Student: The target is the phosphatidylglycerol/phosphatidylinositol transfer protein from Calocera.

Target sequence: MKTCFISLLTALALSLSATAQSIQFLQPADGVTLTPGQNFSIQIGQPMELSGFANAAVTFGYLACQTGSDVASQCPNVAAVPDQGVGEVLETFVFQPQLSQIPWIPPNQNFTIEFPSYATGKGVLSATLFYFGSAGLAPMFTVANITVNAA

Starting minibinder: SEEERFVRILRKLLEDGLFEEVVERVASSPEAQREFLRRFARYLEDIVSRSSDPEVREVYEAFLRFVRRR

Computed backbone of the complex, before any changes:
Amino acid sequence: MKTCFISLLTALALSLSATAQSIQFLQPADGVTLTPGQNFSIQIGQPMELSGFANAAVTFGYLACQTGSDVASQCPNVAAVPDQGVGEVLETFVFQPQLSQIPWIPPNQNFTIEFPSYATGKGVLSATLFYFGSAGLAPMFTVANITVNAA
Amino acid sequence: SEEERFVRILRKLLEDGLFEEVVERVASSPEAQREFLRRFARYLEDIVSRSSDPEVREVYEAFLRFVRRR
């Protein structure tokens, strides 16, 4: 039954590759309206931390959709932003999420940044987590995006 | 690309002085930190060898300066 050994090893490998770190915007909500030039709060959650991973930093980026950039035509399609860059890097912070006292809220961290004064119309706000895997400390990253509106 | 995103993040961490905190969180002993930095350097060297982007090399050289100052 050589197929059983191959299937078991393949299933284990696929299981490991299917479980990657993720982050999410807990605040603000997707589609939020933000005022250019004003500070606003971001809450990033990390719902499941794999054993042996070490968070490093989160960086925030902004890309305006309506300025005729290549990404402008793709702004409703948030999944395309990571493949075409983060736009302009705004701020980078050490990411060290804290457990919540509310059990259904994942470990999270709050940040305050300035919404770019040049922001106009619809755009994409991104958060990129830079982290390290345990087995050789390979550098890795994952991205979360939301749509934002400048008003 | 993923590599371009990685390089921009690393540049920002180095410029803002945040990469030291990354090293300290990854490993608690000086020996483990040196091992991490050695492996990280090899990872960056691989990216440099495959890239014609001058920013990639600039960031790698900035990383090497960070290592030397430790």

All structures and outcomes here are computed, not measured, and real binding may differ.

Does L13I undermine the starting design?

Tutor: No, it is predicted to keep pace. Neither leucine nor its isomer at this first-helix position gives a reliable placement on the target, so there are no contacts to compare.

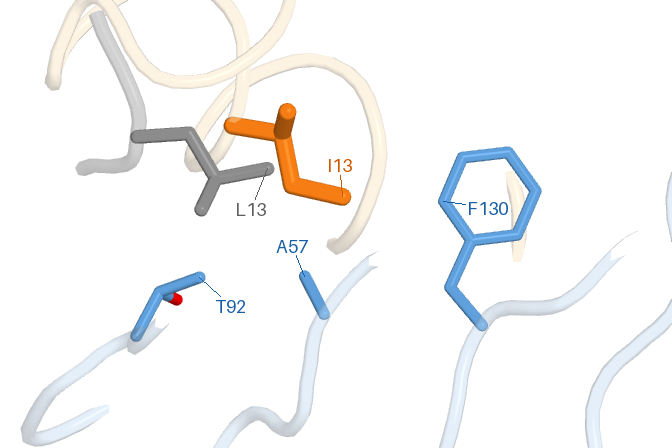
L13I near target Ala57, Thr92 and Phe130, with the old side chain gray, the new one orange and target residues blue. The close-ups each come from a single predicted structure, whose polar contacts are dashed; the description keeps to bonds found in a majority of the models.

Student: Were the binder to carry R5Y, how would it fare?

Tutor: Likely on par with the start. An aromatic ring replaces a positive charge in the first helix, but the binder's placement stays uncertain.

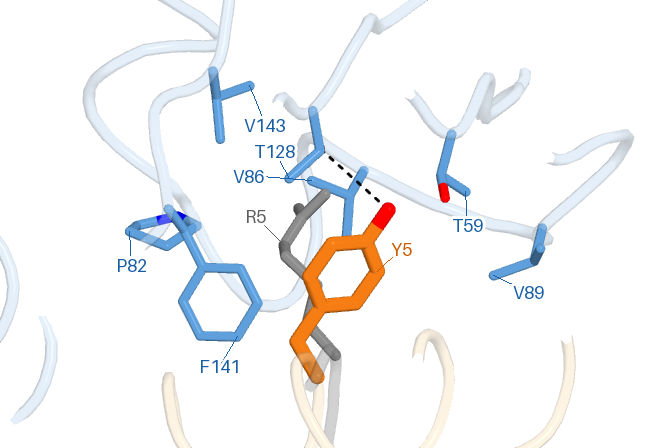
R5Y near target Val86, Val89 and Thr128.

Student: Is the V22Y+R39N+Y43V candidate predicted to be the better binder?

Tutor: No, predicted worse. It enlarges a second-helix side chain and shrinks two in the third helix. With no dependable pose before or after, contacts cannot explain the decline.

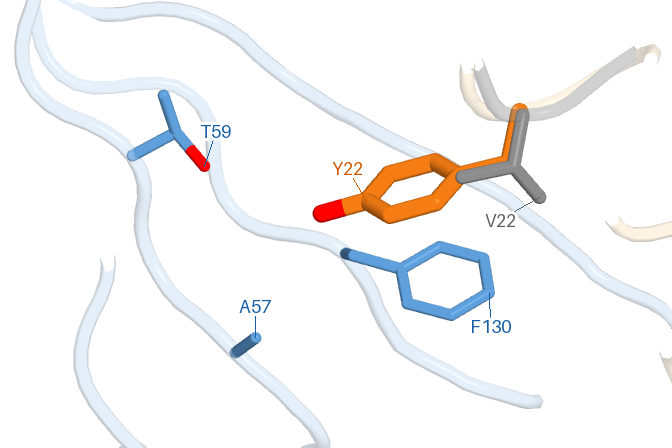
V22Y near target Ala57, Thr59 and Phe130, with the old binder laid onto the new pose.

Student: Does E2D+R25K+F40E do anything to binding?

Tutor: Not really, it is predicted to be neutral. Contacts do appear: binder Asp2 rests on target Phe141, Lys25 meets target Val94 and Gln96, and Glu40 grazes target Phe132, Leu137 and Pro139, a greasy setting for a charge. We keep the starting design.

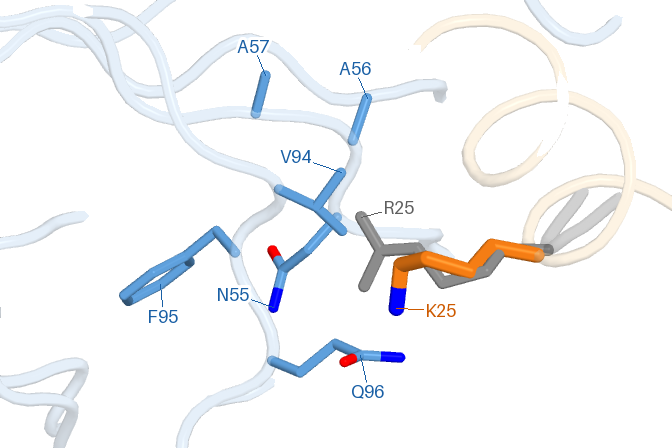
R25K near target Val94, Phe95 and Gln96.

Student: Does R5D set the binder back?

Tutor: No, it holds level in the prediction. With the charge reversed, binder Asp5 lies against target Gly85 and Val86, but neither offers a charged partner, and the mutation is not kept.

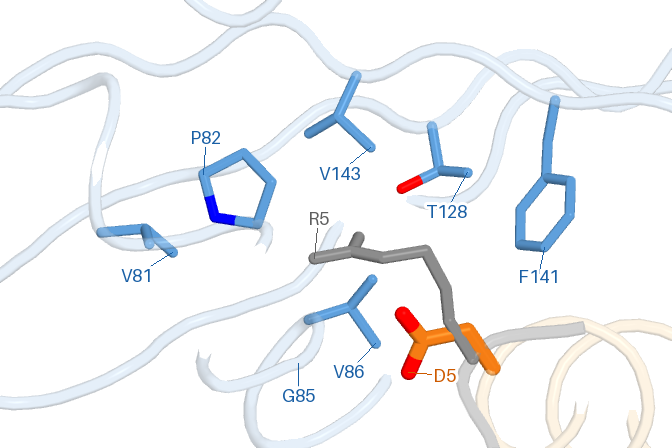
R5D near target Pro82, Gly85 and Val86.

Student: How would the binder fare with F6R?

Tutor: Likely better than the start. Where Phe6 gave no settled pose, Arg6 in the first helix leans on target Phe141. Arginine can lay its long chain or flat charged tip against an aromatic ring while staying partly in water, which may suit this spot. This becomes the best design so far.

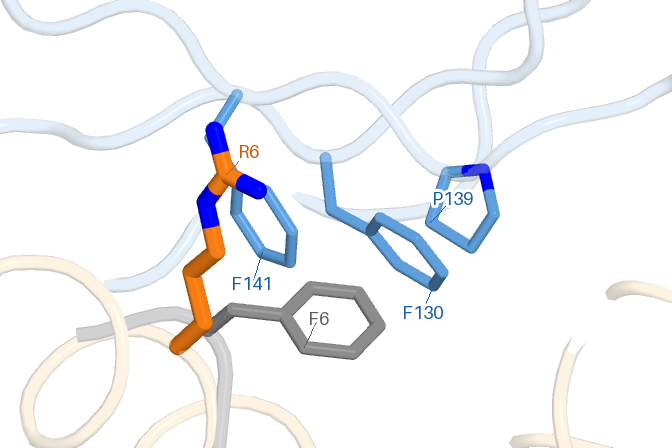
F6R near target Phe130, Pro139 and Phe141.

Student: Is R5I+F19L+R39L predicted to improve on that?

Tutor: No, predicted worse. Binder Arg5 lies against target Val86, while Phe19 and Arg39 brush target Phe132 and Leu137, respectively. Once all three become aliphatic, the pose is uncertain again, and no single mutation can be blamed.

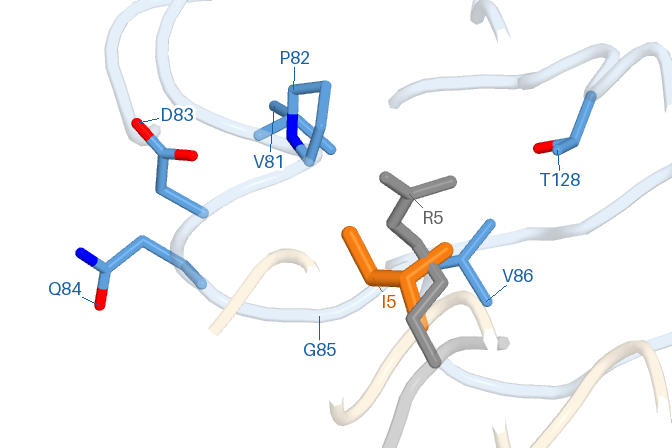
R5I near target Pro82, Gly85 and Val86.

Student: Does R6F+L10A+E21L affect binding?

Tutor: Yes, it is predicted to weaken it greatly, and the pose is lost. Beforehand, binder Arg6 contacts target Phe141, Leu10 covers target Phe130 and Phe141, and Glu21 meets target Val94. Undoing F6R while trimming Leu10 plausibly strips support from those aromatic rings, though E21L may contribute too.

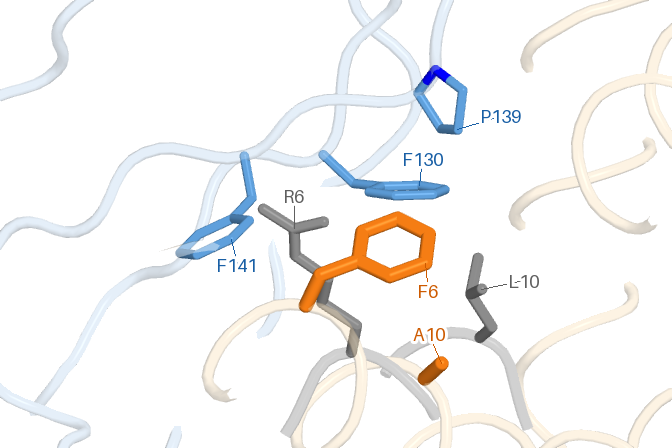
R6F and L10A near target Phe130, Pro139 and Phe141.

Student: Does V22I undermine what the best design so far does well?

Tutor: No, it builds on it, with a large predicted gain. In the second helix, Val22 sits against target Ala56. Isoleucine keeps that contact and reaches target Phe132, while binder Phe40 now meets target Phe130. The extra carbon probably fills space on this hydrophobic strand surface. We carry V22I forward.

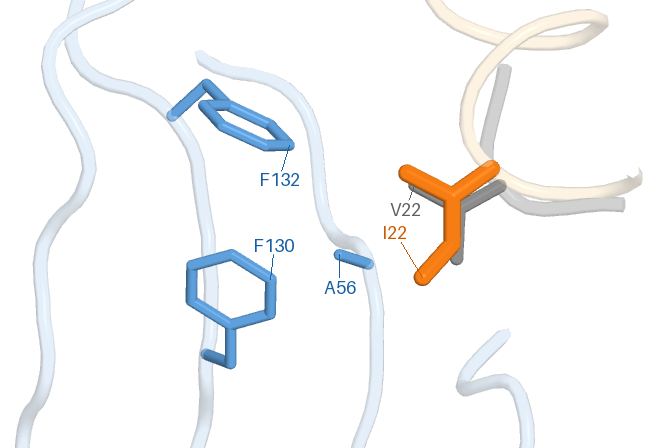
V22I near target Ala56, Phe130 and Phe132.

Student: Were we to add E2R, how would the binder do?

Tutor: Likely about as well as the best design so far. Glu2 skims target Pro82, and Arg2 only skims target Asp83, despite their opposite charges. Binder Arg5 gains a hydrogen bond to the Asp83 backbone, but Leu10 leaves target Phe141, so these may cancel. Glu2 stays.

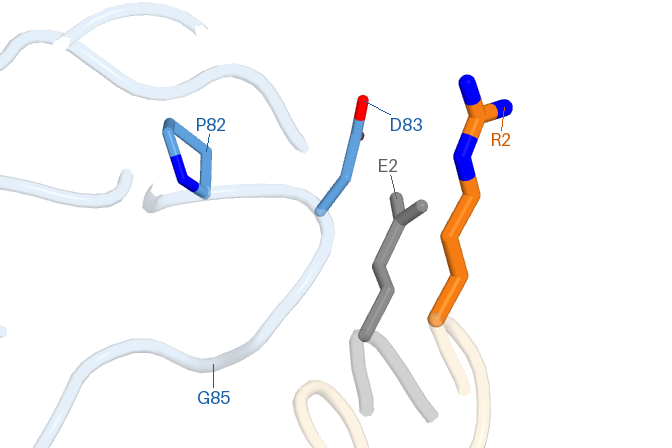
E2R near target Pro82, Asp83 and Gly85.

Student: Is the candidate with R39N alone predicted to bind better?

Tutor: No, predicted worse. Arg39 in the third helix grazes target Gly136, and Asn39 grazes Gly136 and Leu137. Elsewhere, binder Arg5 picks up target Val143, but Arg25 loses its hydrogen bond to the backbone of target Phe95. That distant loss may matter more than the local change.

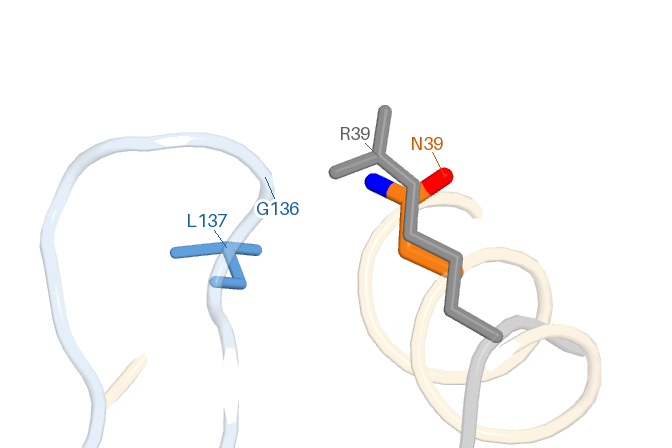
R39N near target Gly136 and Leu137.

Student: Does E24D make any difference to binding?

Tutor: Yes, the prediction is that it weakens it. Neither acid holds a steady target contact, and binder Phe19 even gains one with target Phe130, so contacts don't explain this. Aspartate favors helices less than glutamate does, which might unsettle the second helix.

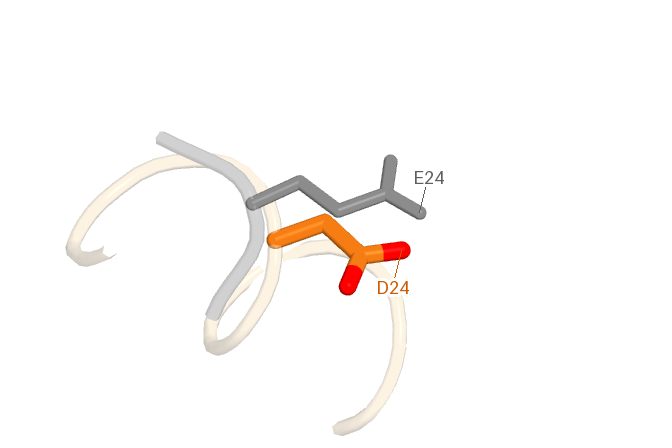
E24D, with no target residue close enough to be drawn.

Student: Does R5Y undermine the best design so far, which has F6R and V22I?

Tutor: No, it is predicted to build on it. Arg5 only brushes target Gly85, Val86 and Thr128, whereas Tyr5 settles against Gly85, Val86 and Val89, although binder Leu10 loses target Phe141. A flat ring suits glycine and valine surfaces. R5Y makes no difference in the starting design, so it probably needs an established pose. It is kept.

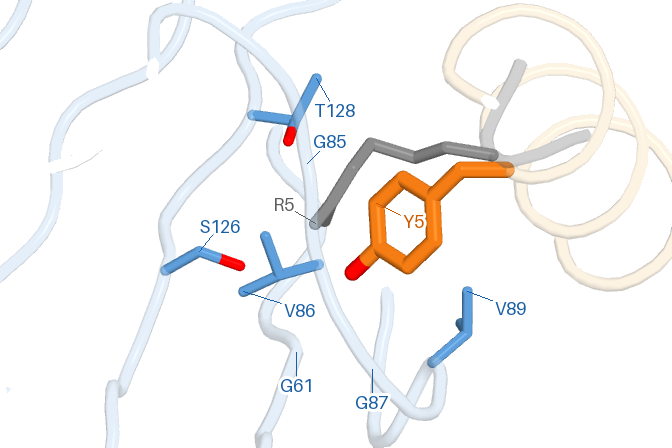
R5Y near target Gly85, Val86 and Val89.

Student: How would A32E+R39N+Y43F fare?

Tutor: Likely worse than the best design so far. Binder position 32 has no lasting target contact either way, and either ring at 43 rests on target Pro139. Arg39, however, now presses on target Gly136 and hydrogen-bonds to its backbone, while Asn39 hardly reaches it. That is a plausible cause, though the mutations are not separated here.

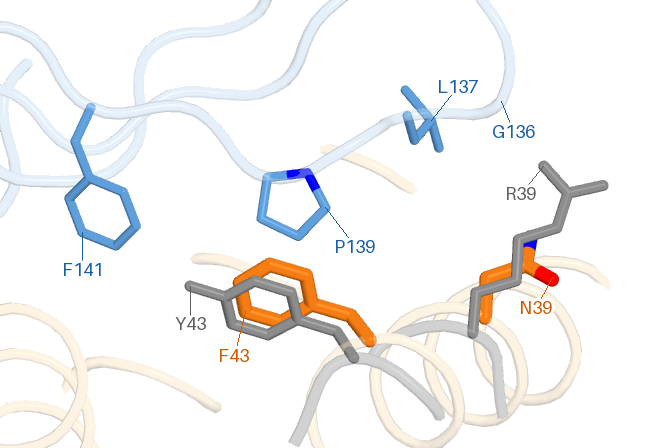
Y43F and R39N near target Gly136, Leu137 and Pro139.

Student: Is L13I+F36L+R39N predicted to make the better binder?

Tutor: Yes, predicted better. Binder Ile13 keeps leucine's contacts with target Ala57, Thr92 and Phe130, and Leu36 keeps phenylalanine's with target Phe132 and Leu137. Asn39 covers Gly136 less than arginine does, but this time retains the backbone hydrogen bond. Binder Leu10, Phe19 and Val26 also gain contacts with target Phe141, Phe130 and Ala54, respectively.

The reshaped side chains may let the helices sit closer. All three mutations are kept and the credit belongs to the set, since R39N alone is predicted to hurt an earlier design.

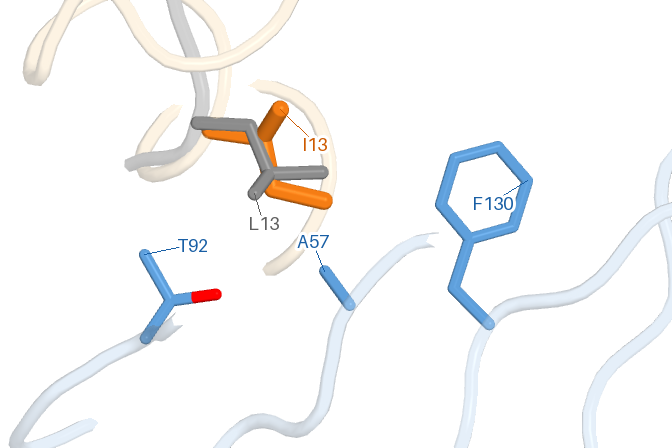
L13I near target Ala57, Thr92 and Phe130.

Student: Does R8A do anything to binding?

Tutor: Not really, it is neutral in the prediction. Arg8 in the first helix hydrogen-bonds to the backbone of target Gly87, while Ala8 just grazes target Val89, and binder Glu2 comes away from target Asp83. These contacts seem dispensable, but removing them gains nothing, so Arg8 stays.

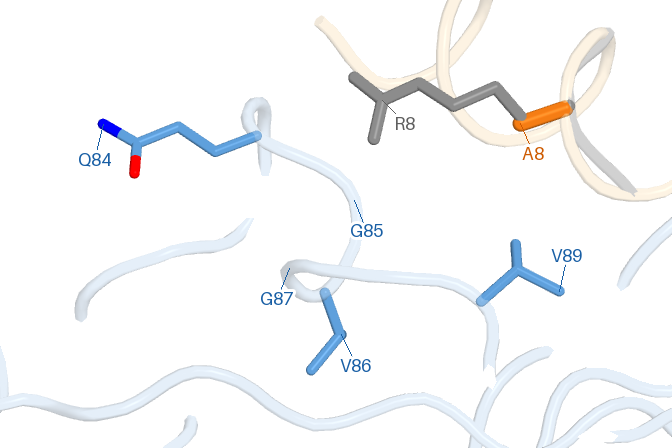
R8A near target Gly85, Gly87 and Val89.

Student: Which design comes out best overall?

Tutor: The one carrying R5Y+F6R+L13I+V22I+F36L+R39N. It has a confidently modelled interface and is predicted to bind far better than the start.

Final sequence: SEEEYRVRILRKILEDGLFEEIVERVASSPEAQRELLRNFARYLEDIVSRSSDPEVREVYEAFLRFVRRR

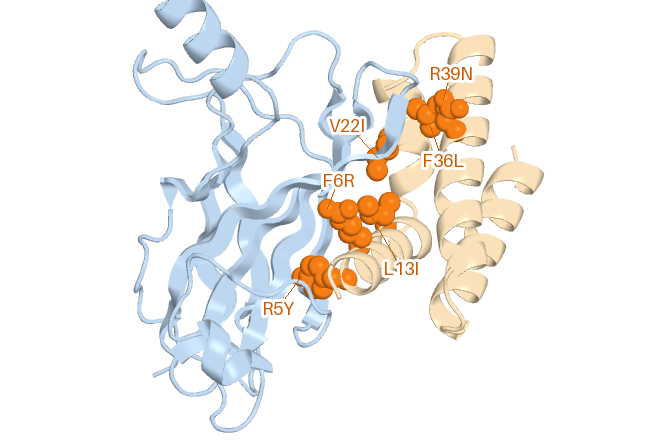
The final complex, with the target pale blue, the binder pale orange and side chains that differ from the start as orange spheres.

Student: What does this target want from a binder?

Tutor: The predictions favor close hydrophobic cover of its strands, especially target Phe130, Phe132 and Phe141. Aliphatic side chains at binder positions 9, 10, 13, 18, 22, 26 and 36 supply much of it, along with the rings of Phe19, Phe40 and Tyr43. Small differences in size can count, as isoleucine in place of valine at 22 shows.

Around that core, they favor arginine at binder position 6 against target Phe141 and, once the pose is established, tyrosine at 5 against target Gly85 and Val89. Polar side chains at 25 and 39 hydrogen-bond to target Gln96 and the Gly136 backbone, though asparagine at 39 is favored only alongside L13I and F36L.

They argue against aspartate at 24 and against the combinations that erase the pose, R5I+F19L+R39L and R6F+L10A+E21L. More hydrophobicity is therefore not automatically better. Nor is matching charges: binder Glu2 and Asp16 remain near the target's acidic Asp83 and Glu91, yet reversing the charge at 2 brings no predicted gain in the design where it is tried.